The target is the ribosomal processing cysteine protease Prp from Eubacteriales, possibly only one domain of it. In bacteria that carry it, Prp trims the front end of a protein of the large ribosomal subunit. The binder is a nanobody of 126 residues, and both chains are numbered sequentially from their first residue.

Target sequence: MIRVKVYKSNEGKIQGFKCFGHAGYAYAGEDIVCAAVSMLVINTINSIEKFLPEEHFTVKTDEESGLIDFKFSNDPSEKAELLLNSMVLGLQTVEKNYESKYVKLEF

Starting nanobody: QVQLQESGGGLVMTGGSLRLSCAVSGRTSSVYGYAWFRQAPGKEREFVSGMVIINGRTYSADSVKDRFTISRDKTKNTVYLQMNSLKPEDTAVYYCAAMEEYINGLIADPSRYDYWGQGTQVTVSS

Structure prediction before any mutation:
Amino acid sequence: MIRVKVYKSNEGKIQGFKCFGHAGYAYAGEDIVCAAVSMLVINTINSIEKFLPEEHFTVKTDEESGLIDFKFSNDPSEKAELLLNSMVLGLQTVEKNYESKYVKLEF
Amino acid sequence: QVQLQESGGGLVMTGGSLRLSCAVSGRTSSVYGYAWFRQAPGKEREFVSGMVIINGRTYSADSVKDRFTISRDKTKNTVYLQMNSLKPEDTAVYYCAAMEEYINGLIADPSRYDYWGQGTQVTVSS
């Protein structure tokens, strides 16, 4: 199972996220659930770097555990929030389509 | 707890090529990115080329951009620097480095790298 913890401020503003684990839908190289989550997450990080180069953030990863830990260093811009909320919407769609068996979001 | 060991340095003529290797061992799953740095006598250590693991993106200093290519063989746990069209100003000790935590915009900052190899000498003669 992939678990996604969404970091939020006291005001409920998205501050980052932590992905952890593996979907376990199929074998490595054939796991369409794992591929969908990876593409959503990686595309979002790349989009922030490319389109919002003034945003300050840190990333840690671990290939064995499937860890991706992304944090804004300062309060994110409205555009950065939109990109993260777009990622969350996509991840929630995957979670729902597979009845929360392979992906679970936590707020 | 990542260990890095460079090899492949040596003496080469201007216009020649070399491939440097960096053998990586220990807890390699936590590495976010790898880079090559170099240091000529009396100069500061400078960024040569780097790569990010999760998406395979690479970065190069302008002085080497069209001549040097960083790559990784995951099965061999080895990072490479292919150096083509070598010039005397490329003469330096070349270092392999690894970072665990990425801060965006700082791929070229040597202070952000947690693990370093011992270096391998590259000498380019006229």

The site combines a helical face (I42, I45, N46, E49, K50), a strand running from F57 to D62, and the loops beside them, including L52 to H56 and E63 to E64. It is rich in acid, with greasy patches between the charges. In the starting model, the nanobody's R27 paired with the target's D62, R57 with E49, and R72 and K74 with E63. S29 hydrogen-bonded to D62, while E101, Y102 and N104 lay along the strand.

Every structure here is a computed model, and every judgement about binding was drawn from those models, not from an experiment.

## Variant 1: R57I and N104G

This variant changed two nanobody residues. R57 formed a salt bridge with the target's E49. N104 hydrogen-bonded to the backbone of E55, packed against F57 and shared a backbone-to-backbone hydrogen bond with it.

Against the target, R57I with N104G made for a binder predicted to be about the same, so the starting design stayed the running best. I57 only came near N46, and G104 kept just the backbone pairing with F57. The contacts don't explain why losing a salt bridge and a side-chain hydrogen bond cost so little.

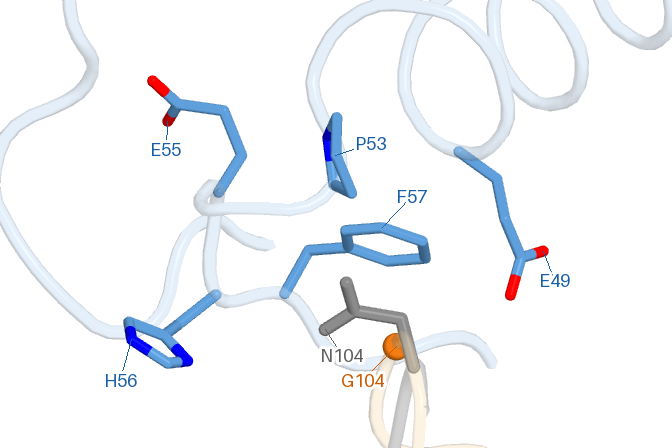
Close-up of N104G near the target's E49, P53, E55, H56 and F57, with the old side chain in gray, the new one in orange and the target in blue. In every panel, a dashed line is a polar contact in that particular model; some don't hold up in repeat predictions, and the text doesn't count them.

## Variant 2: N55T, Y102K, I103T and N104R

N55 hydrogen-bonded to the target's N46. Y102 hydrogen-bonded to E49, packed on E49, F57 and V59, and paired backbone to backbone with V59. I103 sat lightly near F57 and T58, and N104 held E55 and F57 as before.

The verdict was strongly destabilizing for predicted binding, and none of the four changes was kept. The model gave no trustworthy placement, so there were no new contacts to read. One plausible contributor is Y102K, since lysine has no aromatic ring to set against F57, but the four changes can't be separated.

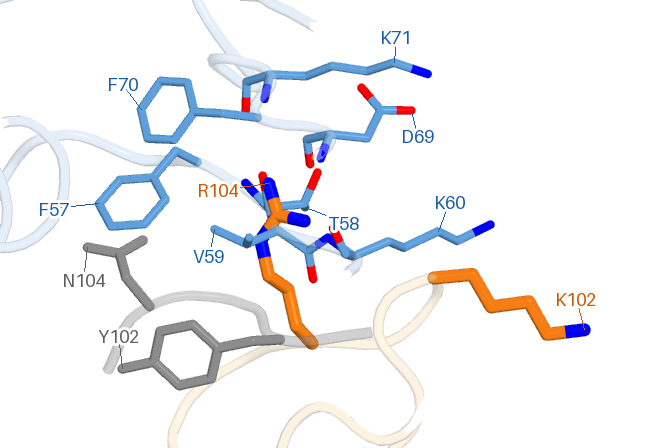
Close-up of N104R and Y102K, laid onto the earlier design's pose, with the target's F57, T58, V59, K60, D69, F70 and K71.

## Variant 3: V31I, I53V, Y102L and G105T

V31 lay close to the target's T61 and I53 close to E63, both with little contact. G105 had no steady contact. Y102 was the well-connected one, touching E49, F57 and V59.

Once these four changes were made, the modelled interaction with the target was badly undermined, and the starting design remained the running best. L102 kept only its backbone pairing with V59, although S29 now packed on E63. Leucine's side chain cannot hydrogen-bond, which probably explains the lost link to E49; the other changed positions looked much as before.

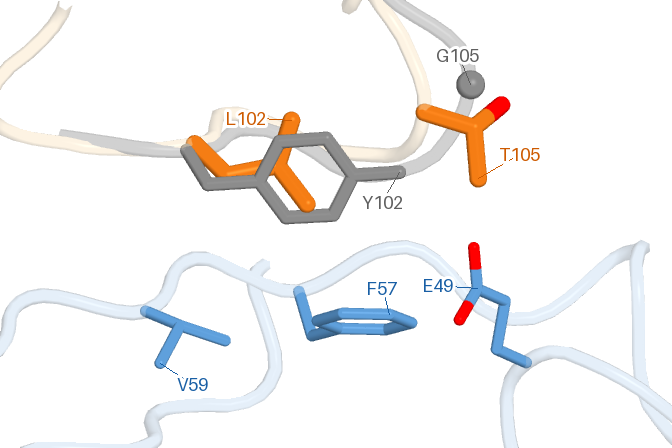
Close-up of Y102L and G105T with the target's E49, F57 and V59.

## Variant 4: N55Q and N104R

Both asparagines were replaced by longer side chains. N55 had its single hydrogen bond to the target's N46, and N104 its contacts with E55 and F57.

Predicted binding by this variant surpassed that of the running best, so Q55 and R104 were carried forward. Q55 packed on I45 and N46 and hydrogen-bonded to N46 and E49. R104 hydrogen-bonded to the backbone of E49, L52 and E55 and packed on E49, P53 and F57. The salt bridges from R57 to E49 and from R72 to E63 disappeared. Greater reach at both positions probably outweighed those losses, though the pair was not split.

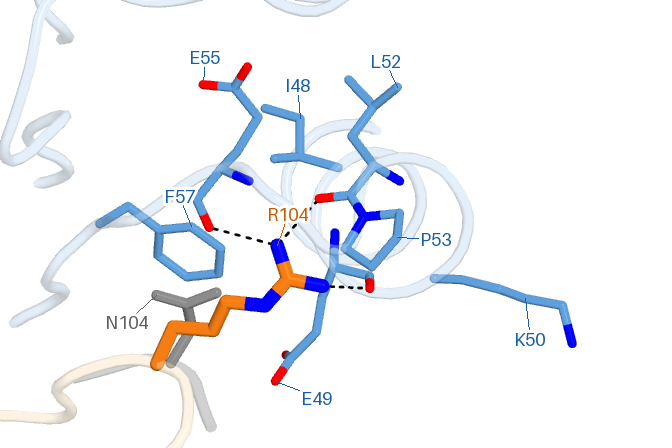
Close-up of N104R with the target's I48, E49, K50, L52, P53, E55 and F57.

## Variant 5: V31I, Q55N, I103V and R104N

This variant put asparagine back at 55 and 104 and altered two aliphatic residues. V31 sat near the target's T61, and I103 packed on T58. Q55 held I45, N46 and E49, while R104 held E49, L52, P53, E55 and F57.

Modelled in complex with the target, the variant was seemingly no different as a binder, and it was not adopted. N55 kept a hydrogen bond to N46, and N104 kept E55 and F57. Y102 regained packing on V59, but K74 lost its salt bridge with E63. The contacts don't show what offset the shorter side chains.

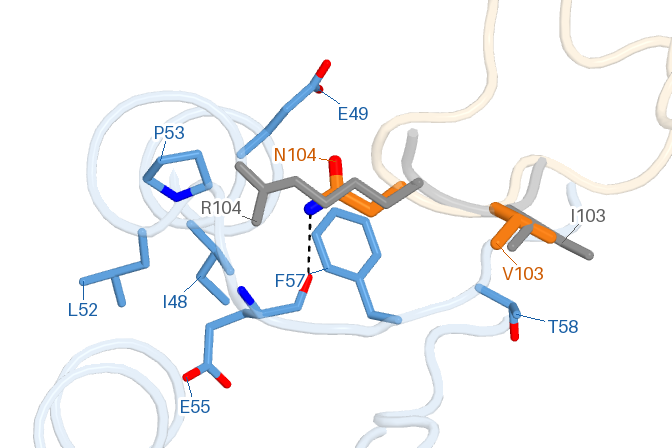
Close-up of R104N and I103V with the target's I48, E49, L52, P53, E55, F57 and T58.

## Variant 6: S29E, S30I, I54Y and E101Y

S29 hydrogen-bonded to the target's D62, paired backbone to backbone with E63, and packed on E63 and E64. S30 was near T61 and D62, I54 packed on T61 and I68, and E101 packed on T58 and K60.

Against the target, these changes made for a far worse binder by prediction, and all four were dropped. The model no longer placed the nanobody reliably. S29E would set a negative charge among D62, E63 and E64, so repulsion is a likely contributor, though not a proven one.

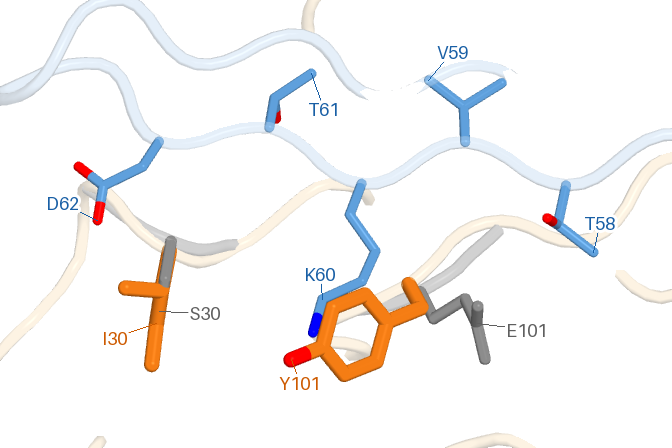
Close-up of E101Y and S30I, laid onto the earlier design's pose, with the target's T58, V59, K60, T61 and D62.

## Variant 7: R27H and E101I

R27 formed a salt bridge with the target's D62, and E101 packed on T58 and K60.

The verdict was again strongly destabilizing for predicted binding, and the running best was unchanged. No dependable pose came out, so the new side chains' contacts are unknown. Isoleucine removes the negative charge that sat beside the positive K60, which may have mattered. R27H changed at the same time, so the blame can't be assigned.

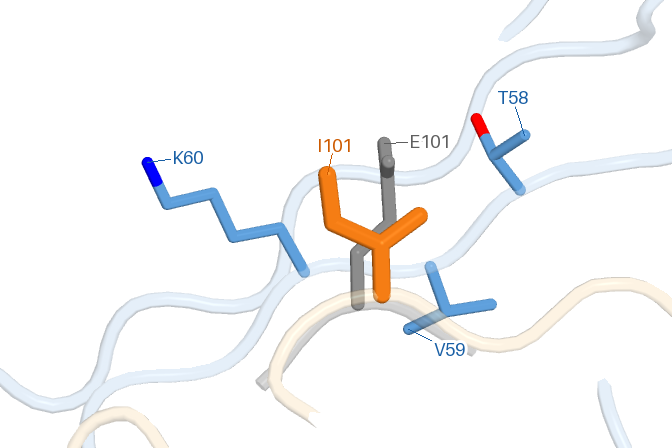
Close-up of E101I with the target's T58, V59 and K60.

## Variant 8: Q55N, R57N, I103V and R104N

Q55 and R104 again gave way to asparagine, and I103, packed on the target's T58, to valine. R57, by now only skimming N46, E49 and K50, became asparagine too.

Once these changes were made, the interaction was predicted to be preserved much as in the running best, which therefore stood. N55 hydrogen-bonded to and packed on N46. N104 hydrogen-bonded to the backbone of P53 and E55 and stayed against F57. N57 remained marginal. Y102 gained V59 but lost packing on E49, and R27 lost D62. The gains and losses may roughly have cancelled.

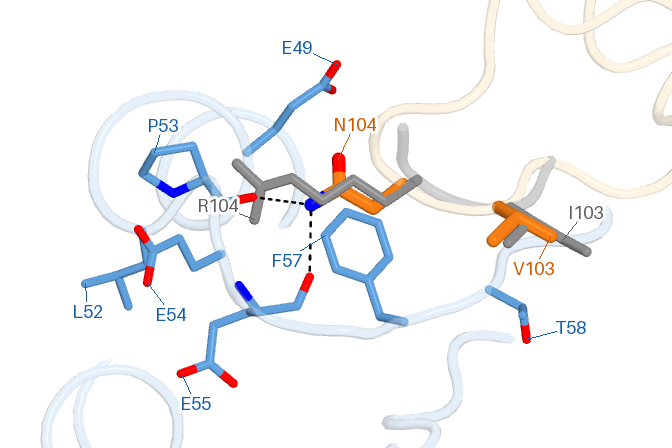
Close-up of R104N and I103V with the target's E49, L52, P53, E54, E55, F57 and T58.

## Variant 9: I103V

Here one change stood alone. I103 packed on the target's T58 from the middle of CDR3, between Y102 and R104.

Predicted binding by the I103V variant surpassed that of the running best, and V103 was carried forward. The valine packed on T58 just as isoleucine had, so the listed contacts don't explain the gain. It does suggest that in the two earlier variants pairing I103V with Q55N and R104N, a benefit here may have masked a cost elsewhere.

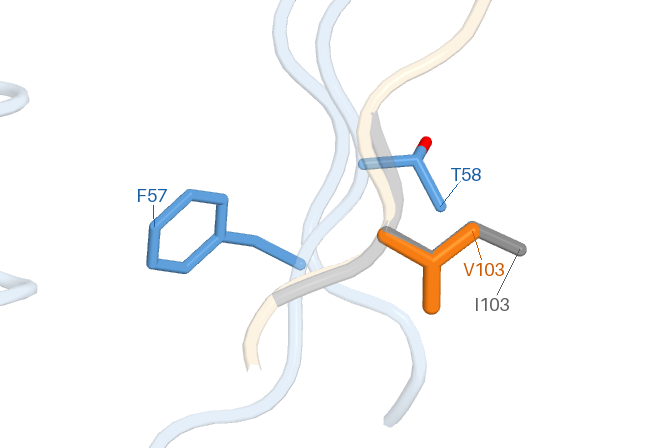
Close-up of I103V with the target's F57 and T58.

## Variant 10: Y32A

Y32, in CDR1, packed its ring on the target's V59 and T61. Alanine removed nearly all of that side chain.

The Y32A variant, modelled in complex with the target, was seemingly no different as a binder, and the running best kept its tyrosine. A32 scarcely reached V59 and T61, but I54 now packed on I42 and R72 formed a salt bridge with E63. Those new contacts probably compensated for the lost ring.

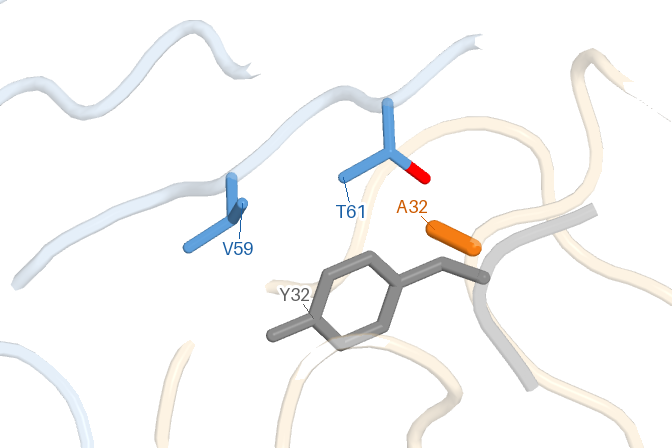
Close-up of Y32A with the target's V59 and T61.

## Variant 11: R104Y

This single change tested the arginine that hydrogen-bonded to the backbone of the target's E49, L52 and E55 and packed on E49, P53 and F57.

Against the target, R104Y made for a much worse binder by prediction, so R104 stayed. Y104 kept its packing, its backbone pairing with F57 and the hydrogen bond to E49, but lost those to L52 and E55. R57 regained its salt bridge with E49, while Q55 lost packing on N46 and Y102 lost packing on E49. A bulky, rigid ring probably suits this spot less well than a flexible, charged chain.

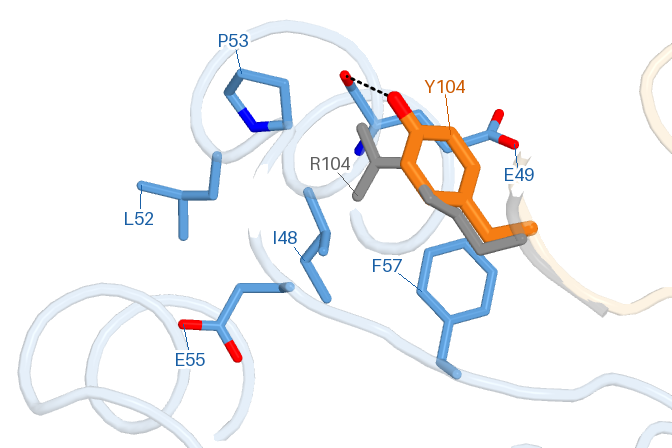
Close-up of R104Y with the target's I48, E49, L52, P53, E55 and F57.

## Variant 12: S29F, S30M, Y102D and R104G

S29 held the target's D62, E63 and E64, with S30 close by. Y102 bonded to E49 and V59 and packed on E49 and F57, and R104 had its wide set of contacts.

The verdict was severely destabilizing for predicted binding, and nothing was carried forward. The nanobody had no reliable position in the model. Y102D would bring a negative charge towards E49, a likely source of repulsion, but three other changes came with it.

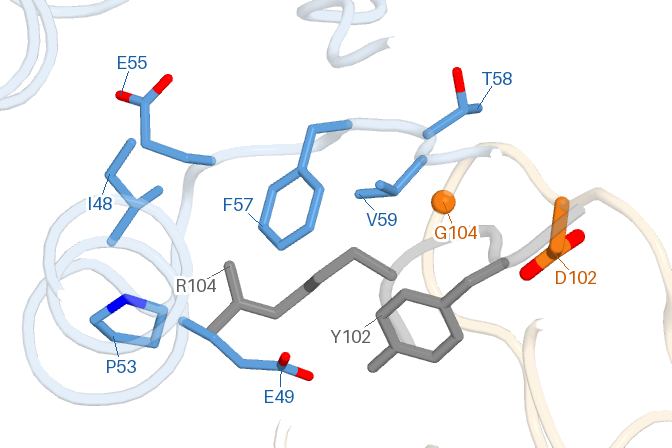
Close-up of R104G and Y102D, laid onto the earlier design's pose, with the target's I48, E49, P53, E55, F57, T58 and V59.

## Variant 13: I54M

I54, in CDR2, packed on the target's T61.

Once I54M was made, the interaction was predicted to be preserved as in the running best, and I54 was retained. M54 packed on I42, I45 and I68 instead of T61, while Q55 lost its packing on I45. Both side chains are hydrophobic and similar in size, which probably explains why the exchange was so even.

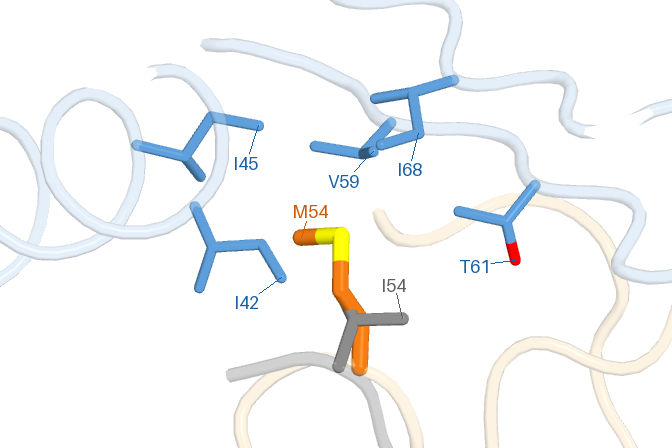
Close-up of I54M with the target's I42, I45, V59, T61 and I68.

## Variant 14: S30R, Y32A, R57L and M99E

S30 sat near the target's T61 and D62, Y32 packed on V59 and T61, and R57 only grazed E49. M99 had no steady contact.

Predicted binding by this variant surpassed that of the running best, and all four changes were carried forward. R30 packed on D62, where opposite charges probably help, and L57 packed on N46, E49 and K50. I54 reached I42 and R72 paired with E63, as they had with Y32A alone, while S29 lost packing on E63. E99 still touched nothing steadily. Y32A had been neutral by itself, but the other three were never separated.

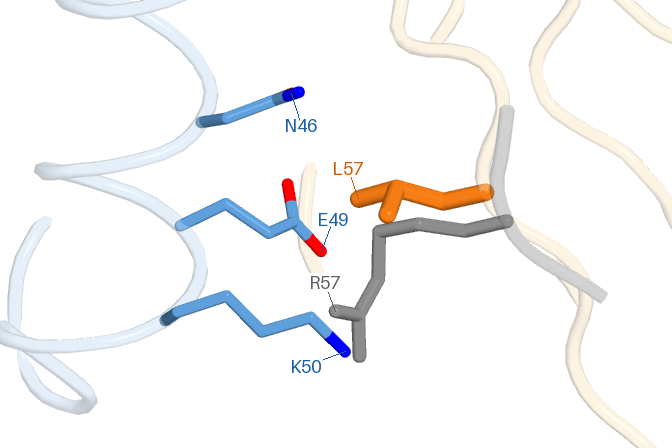
Close-up of R57L with the target's N46, E49 and K50.

## Variant 15: I53D and Y59D

I53 lay near the target's E63, and Y59 hydrogen-bonded to E49.

Modelled against the target, the variant was seemingly no different as a binder, and both original residues stayed. D53 put a negative charge close to E63, and D59 lost its contact with E49. L57 also let go of K50. In exchange, R104 formed a salt bridge with E49, which may have balanced the losses.

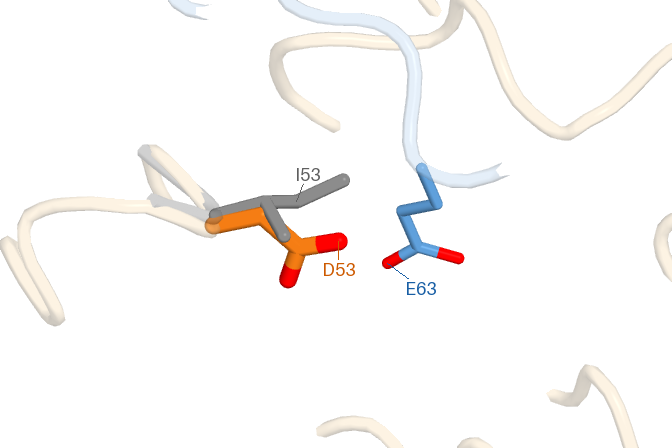
Close-up of I53D with the target's E63.

## Variant 16: A32T, Q55N, Y102R and R104A

A32 was close to the target's V59 and T61. Q55 held I45, N46 and E49, Y102 held E49, F57 and V59, and R104 spanned E49 to F57.

Against the target, this combination made for a far worse binder by prediction, and the running best stood. T32 packed on T61, N55 kept N46, and R102 gained a salt bridge with E49. However, R102 lost the packing on F57 and V59, and A104 kept only F57. I54 also lost T61, and R72 lost E63. One salt bridge probably could not replace so much lost contact.

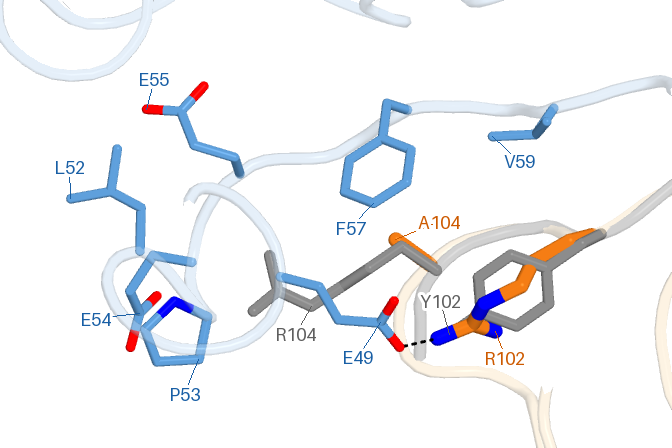
Close-up of R104A and Y102R with the target's E49, L52, P53, E54, E55, F57 and V59.

## The final design

The best design overall was the one from variant 14. It carries S30R, Y32A, N55Q, R57L, M99E, I103V and N104R, and is predicted to bind far better than the start.

Final nanobody: QVQLQESGGGLVMTGGSLRLSCAVSGRTSRVAGYAWFRQAPGKEREFVSGMVIIQGLTYSADSVKDRFTISRDKTKNTVYLQMNSLKPEDTAVYYCAAEEEYVRGLIADPSRYDYWGQGTQVTVSS

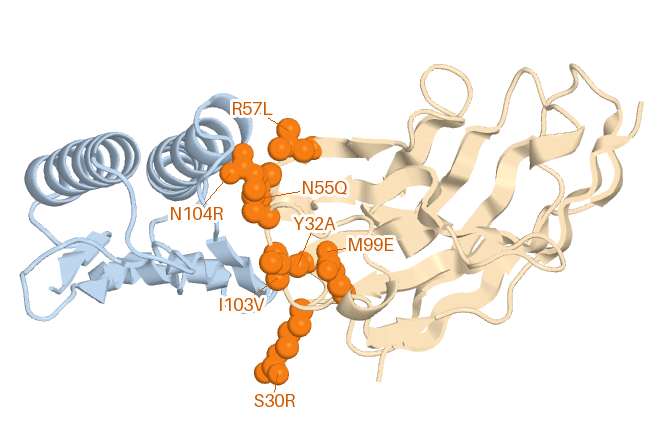
The whole final complex, with the target in pale blue, the nanobody in pale orange and the side chains that differ from the start as orange spheres.

## What this target wants from a binder

The predictions favor a CDR3 laid along the target's F57 to K60 strand. Position 102 looks best as tyrosine, which combines a hydrogen bond to E49 with packing on F57 and V59; lysine, leucine, aspartate and arginine all appeared in much weaker variants, though never alone. Position 104 favors a long, positive arginine. Asparagine was tolerated in mixed variants, but tyrosine alone was costly. At 103, valine beat isoleucine in a direct comparison. At 101, glutamate beside K60 seems worth keeping, since both variants that replaced it fared badly, again with other changes present.

In CDR2, position 54 wants a hydrophobic side chain, and isoleucine and methionine served equally well. Glutamine at 55 and leucine at 57 make good contacts with the helix, but their separate value is unproven. In CDR1, a small polar serine at 29 fits the acidic D62 to E64 stretch, arginine at 30 may help beside D62, and position 32 doesn't need its ring.

Be wary of adding negative charge near E49 or D62 to E64, though aspartates at 53 and 59 were tolerated together. Be wary, too, of trading Y102's broad contact for a single charge.